The binder covered a surface of a Chalcidoidea acylphosphatase formed mainly by two helices and an adjoining loop. All structures and effects on binding described here are estimates from structure prediction, not measurements.

Target sequence: MASDDPLAHEPLVSVEFEVYGKVQGCSFTKYVRELCQRLGIVGWVKNSKTGTIVGKMQGPQALIDQMAQWLSTVGSPESEIHHCEFKDLCTVTKPGYKGFAVRF

Starting binder sequence: SEEEEEEEEVEREFEYAIRRIKSPRRRRKYMKLLEFLVRLIREAAGRGDRREVRKLLEFLRLMLQLARRAARQ

This is the structural model for those sequences.
């Protein structure tokens, strides 16, 4: 059984997400970018052509978990969340993005 | 602390703005945003992480602005 980590450090988490519901046309991507930028989460978000919000976020696990919970249960002020999918969840050693941006 | 007093003041302002929102669904969503941010701020303050608290306070103020705009609709 593994012992305590002698050099404890917080892993960086990377995850892709897709938010289903009434989520386009209400500044969802701008709200996500704002929150992630303030928390120090990097990645990107965009409106998909199928009517969902899609993106990728990387940061400390605790902040990624909080973001994931917010995306799946609350969302932006005018949104109505029906379903949220996450994929390619993994840990990374370094951020893959310089900041957090909205893509088109 | 000064940060704790600021958080409490912003929280009161946010709650006041939410009460003016006519839609119960919209009020509930804004209340969840407020509660989430307050919990995050309190956790950061408990660890003494002032930079994280400051960033979260800025976010809370931004959300208050959104709530106030929604309350005027």
């Amino acid at each position: 059984m593994a012992s305590d980590d002698p050099l404890a450090h917080e892993p960086l988490v990377s995850v892709e997400f897709e938010v289903y519901g009434k989520v386009q046309g209400c500044s969802f991507t701008k709200y996500v970018r704002e929150l992630c930028q303030r928390l120090g989460i990097v990645g990107w978000v965009k409106n998909s052509k199928t009517g969902t919000i899609v993106g990728k976020m990387q940061g400390p696990q605790a902040l990624i978990d909080q973001m994931a919970q917010w995306l799946s249960t609350v969302g932006s002020p005018e949104s109505e969340i029906h379903h949220c999918e996450f994929k390619d969840l993994c840990t990374v050693t370094k951020p893959g993005y310089k900041g957090f941006a909205v893509r088109f | 602390s000064e940060e704790e007093e600021e958080e409490e003041e912003v929280e009161r302002e946010f709650e006041y703005a939410i009460r003016r929102i006519k839609s119960p669904r919209r009020r509930r969503k804004y209340m969840k945003l407020l509660e989430f941010l307050v919990r995050l701020i309190r956790e950061a303050a408990g660890r003494g992480d002032r930079r994280e608290v400051r960033k979260l306070l800025e976010f809370l103020r931004l959300m208050l602005q959104l709530a106030r705009r929604a309350a005027r609709q």

In the starting model, the binder's second helix placed K29, Y30, L33, F36 and L40 along target Q66, W70, V74, P77 and S79. Its third helix laid K55, L56, F59, M63 and L66 mainly against target Y31, L35, R38 and L39. Each trial mutated the current lead, initially this design, and was compared with it. Mutated positions always refer to the binder.

Trial 1 combined K to L at position 29, L to Y at 33 and F to I at 59, a probable impairment of binding. No reliable complex was predicted. Leucine could not reproduce K29's hydrogen bonds to the backbone of target V74 and S79, although the other mutations may also have contributed.

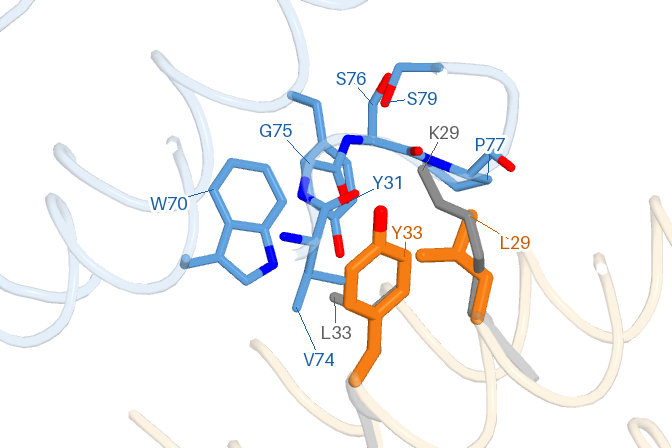
K to L at 29 and L to Y at 33, overlaid on the earlier pose near target W70, V74 and S79, with old side chains gray, new ones orange and target residues blue. Dashes in these pictures mark polar contacts in a single prediction; the description keeps to bonds found in a majority of the models.

Trial 2 introduced L to I at position 33 and E to Y at 58, giving no predicted shift in binding. Isoleucine kept the contact with target V74 but lost W70, while tyrosine gave up a marginal contact with target R38. Neither lost contact appeared essential.

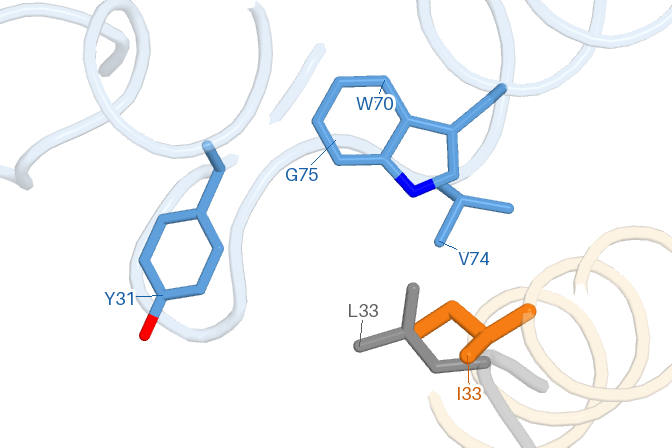
L to I at 33, near target W70 and V74.

For trial 3, L to A at position 33, the binding outlook was likely neutral. Alanine left target W70 and only grazed V74, and binder L56 lost its contact with target L39. The leucine's hydrophobic bulk therefore seemed to contribute little.

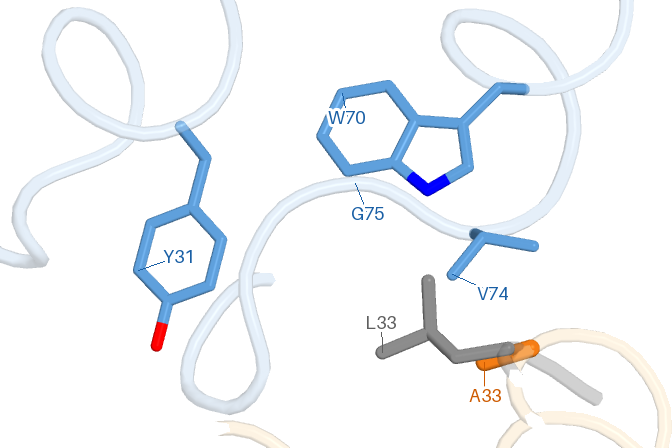
L to A at 33, near target W70 and V74.

After trial 4, R to Q at position 26 and L to F at 56, the modelled interface was plausibly as stable as before. Neither residue at 26 engaged the target consistently, and phenylalanine simply took over leucine's hydrophobic contact with target L39.

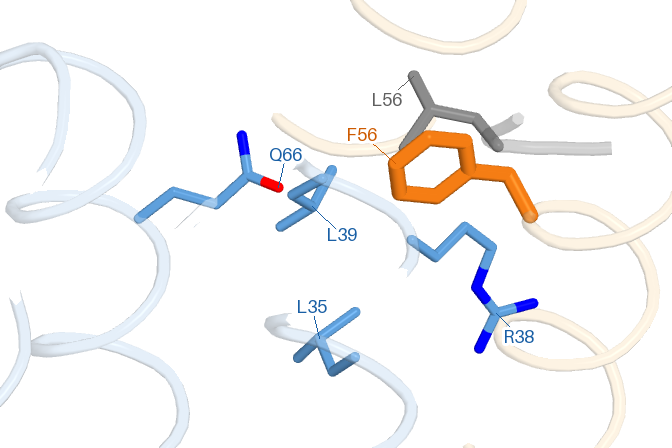
L to F at 56, near target L35, R38 and L39.

The trial 5 mutant, with E to M at position 43 and R to A at 51, was expected to bind more tightly and became the current lead. Methionine lay against target Q66, which glutamate had scarcely reached, while position 51 made no stable contact in either form. The pose shifted: binder F36 gained target L35 and W70, and K29 gained P77, as L33, K55 and L66 loosened their packing. An uncharged, flexible side chain may have seated the helix better, but neither mutation was tested alone.

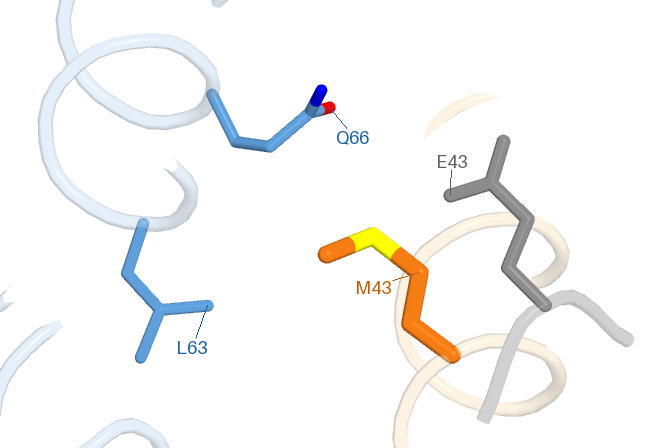
E to M at 43, near target L63 and Q66.

Trial 6, R to N at position 25, was a probable setback for binding and yielded no dependable pose. From the second helix, arginine had hydrogen-bonded to the backbone of target S79 and formed a salt bridge with E80. Asparagine was presumably too short to reach this loop.

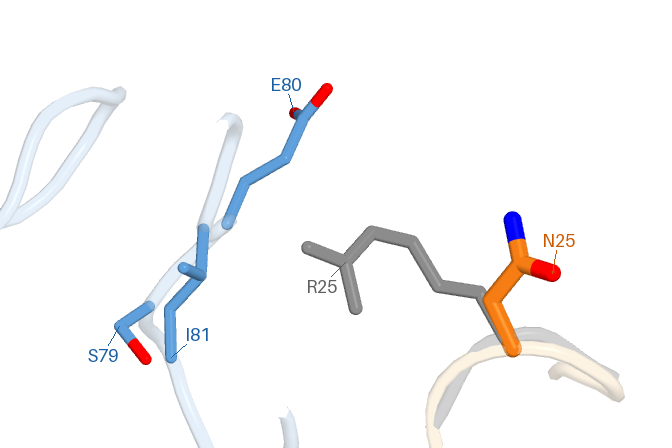
R to N at 25, near target S79 and E80.

Introducing K to Y at position 29, L to W at 33 and R to Y at 39 in trial 7 produced a steep predicted decline in binding. The complex could not be placed reliably. In the lead, K29 bonded to the backbone of target V74, S76 and S79, and binder R39 to target Q66. Rigid aromatic rings probably suited these polar sites poorly, though the three effects could not be separated.

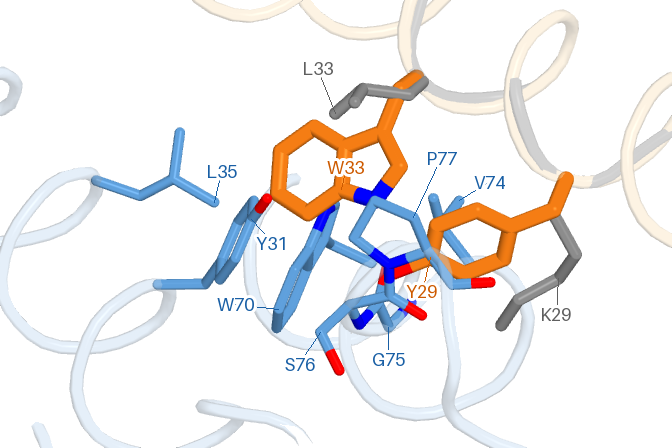
K to Y at 29 and L to W at 33, overlaid on the earlier pose near target W70, V74 and P77.

For trial 8, L to I at position 33, E to Y at 52 and F to I at 59, the binding outlook was likely negative. I33 met target P77, and Y52 gained contacts with target L39 and L63, including a hydrogen bond to the L39 backbone. However, I59 retained target L35 and R38 while losing E34, and binder R25 lost its salt bridge and K32 its packing on target V74. These losses may have outweighed the gains.

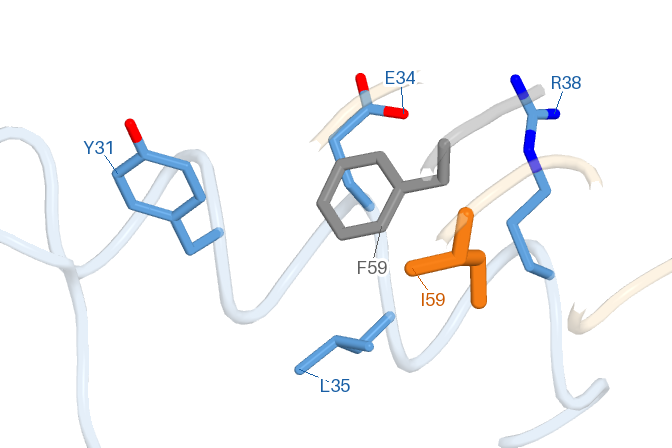
F to I at 59, near target E34, L35 and R38.

With K to L at position 55 and L to V at 56 in trial 9, the predicted interface was about as stable as the lead's. The binder adopted another pose, in which these residues left target R38 for L63 and Q66, respectively. The result thus said little about their fit at the original site.

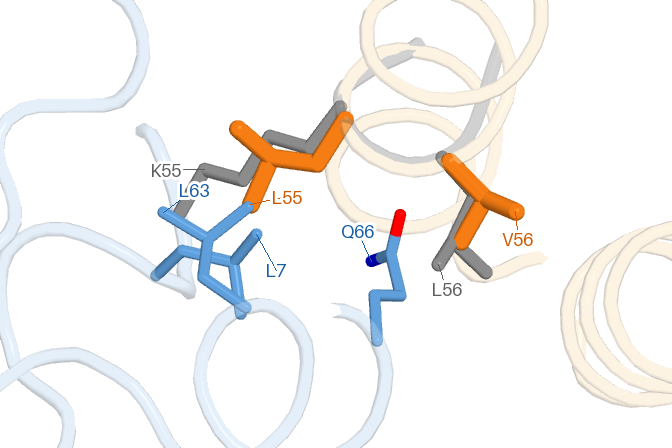
K to L at 55 and L to V at 56, with the old binder overlaid on the new pose near target L63 and Q66.

The trial 10 mutant, carrying K to T at position 29 and F to V at 36, was expected to bind far more weakly. No credible pose emerged. Threonine lacked lysine's reach and charge, and valine probably could not span target L35, Q66 and W70 as phenylalanine had. Either loss could have been responsible.

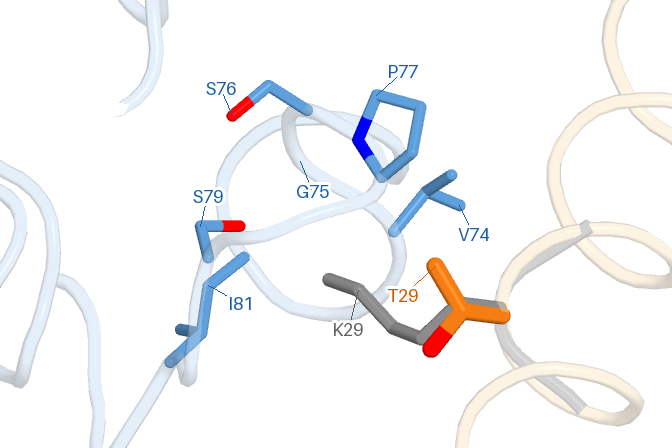
K to T at 29, overlaid on the earlier pose near target V74, S76 and S79.

Trial 11, L to F at position 66, was a probable severe impairment, with no reliable complex predicted. Leucine had only brushed target Y31, so lost contacts did not explain the result. The rigid ring may have crowded this edge of the interface.

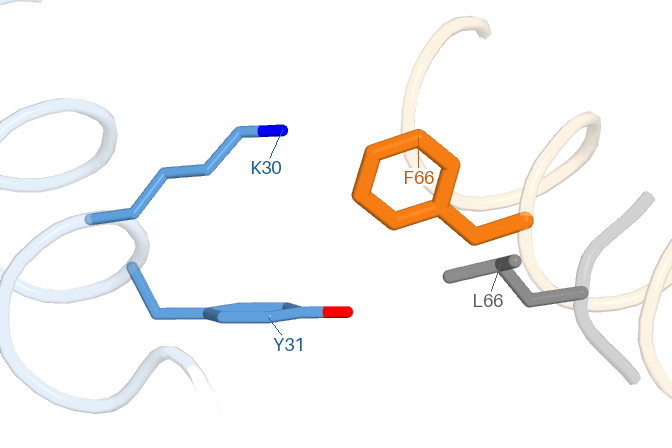
L to F at 66, near target K30 and Y31.

Trial 12 introduced R to M at position 39, K to Y at 55 and F to R at 59, and predicted binding fell sharply. The binding mode was left uncertain. Methionine could not supply arginine's hydrogen bond to target Q66, and R59 would have put a positive charge beside target L35 and R38, where phenylalanine had packed. No single cause was isolated.

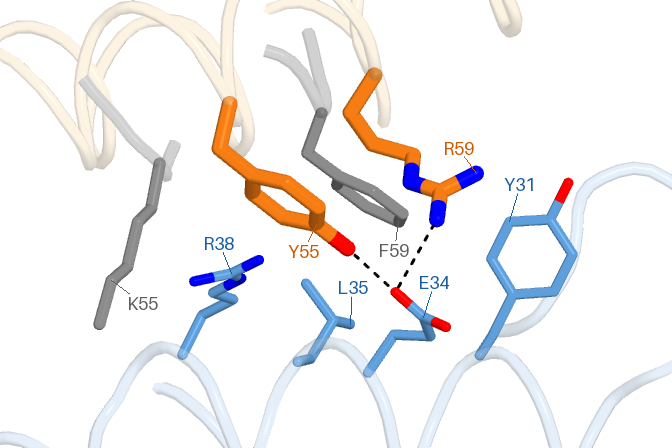
F to R at 59 and K to Y at 55, near target E34, L35 and R38.

For trial 13, R to P at position 25, the binding outlook was likely unfavorable. Proline retained none of the contacts with target S79 and E80 and may also have strained the helix. Like asparagine, it suggested that this position needed a long hydrogen-bond donor.

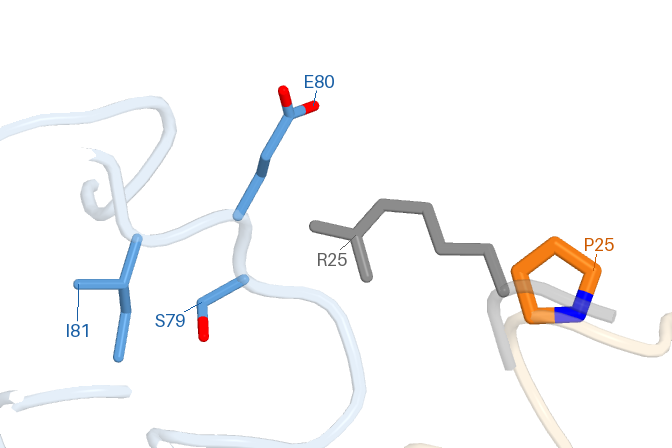
R to P at 25, near target S79 and E80.

After trial 14, K to Q at position 29, the modelled interface was plausibly less stable. The pose changed, and glutamine bonded to the backbone of target T73 instead of V74, S76 and S79. A neutral amide apparently could not replace an ammonium group, which can donate to several carbonyls at once.

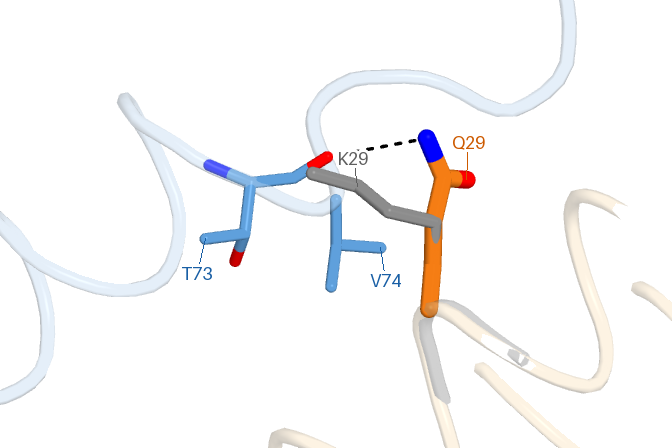
K to Q at 29, with the old binder overlaid on the new pose near target T73 and V74.

The trial 15 mutant, E to Q at position 52, was expected to bind much more tightly and became the current lead. Glutamate had made only glancing contact with target R38 and L39, whereas glutamine hydrogen-bonded to both backbones and rested on L39. Carbonyls at a helix end probably favored an amide donor over a carboxylate. Binder K55 also gained packing on target R38, while R25 lost its salt bridge with target E80, which was apparently dispensable.

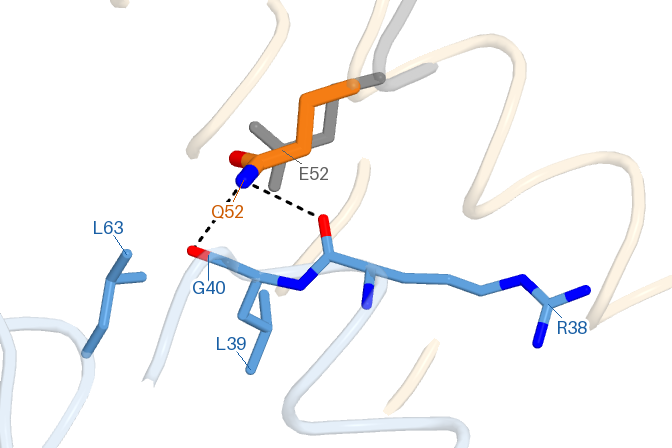
E to Q at 52, near target R38, L39 and G40.

Trial 16 paired K to R at position 29 with L to F at 56, a probable large loss of binding. No trustworthy pose was obtained. F56 had been tolerated in an earlier lead, so suspicion fell on arginine, whose broad, flat tip may not have fitted the target loop despite its conserved charge. The lead had since changed, however, so F56 could not be excluded.

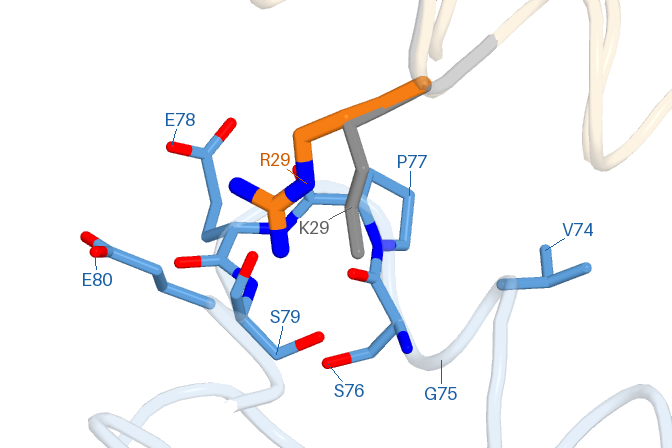
K to R at 29, overlaid on the earlier pose near target V74, S76 and S79.

Introducing D to N at position 49, K to A at 55 and L to E at 66 in trial 17 gave a predicted improvement and a new lead. In a binder loop, N49 hydrogen-bonded to and packed against target D5, which the previously unengaged aspartate may have repelled. A55 kept its packing and its main-chain hydrogen bond with target R38, and E66, like leucine, only skimmed target Y31. Binder R39 gained a hydrogen bond to target Q69, and R47 gained packing on D5. The individual contributions were not resolved.

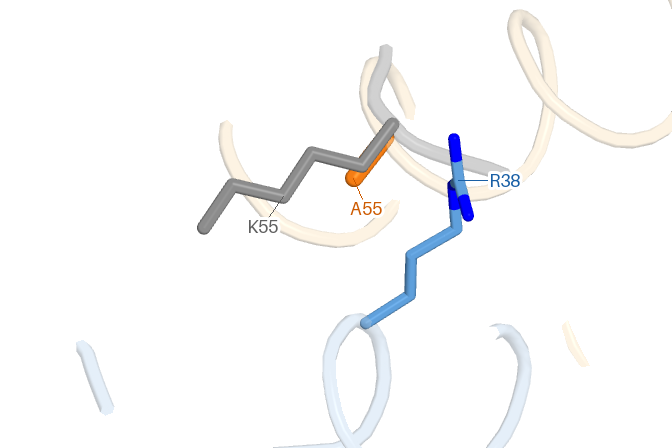
K to A at 55, beside target R38.

This was the best design overall, with a confidently modelled interface and much stronger predicted binding than the starting binder. It carried forward M43, N49, A51, Q52, A55 and E66.

Final binder sequence: SEEEEEEEEVEREFEYAIRRIKSPRRRRKYMKLLEFLVRLIRMAAGRGNRAQVRALLEFLRLMLQEARRAARQ

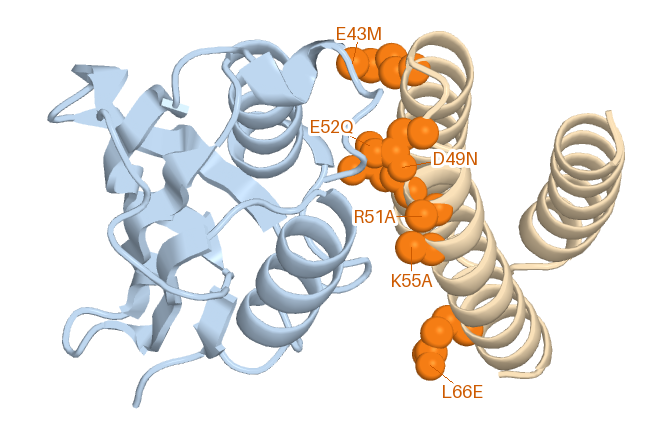
The final complex, with the target pale blue, the binder pale orange and side chains that differ from the start as orange spheres.

Overall, the predictions favored hydrogen-bond donors facing exposed target backbone: lysine specifically at binder position 29, arginine at 25, both toward the loop containing target S79, and glutamine at 52 toward target R38 and L39. Between these anchors, they favored retaining binder F36 and F59 around target L35, with binder R39 bonding to target Q66 and Q69, although these residues were only mutated in combinations. Methionine at 43 against target Q66 and asparagine at 49 beside target D5 belonged to favorable sets. Binder positions 33 and 55 accepted alanine. The predictions argued against replacing K29, shortening R25, placing phenylalanine at 66, or leaving an acidic side chain at 52, and possibly at 43 and 49.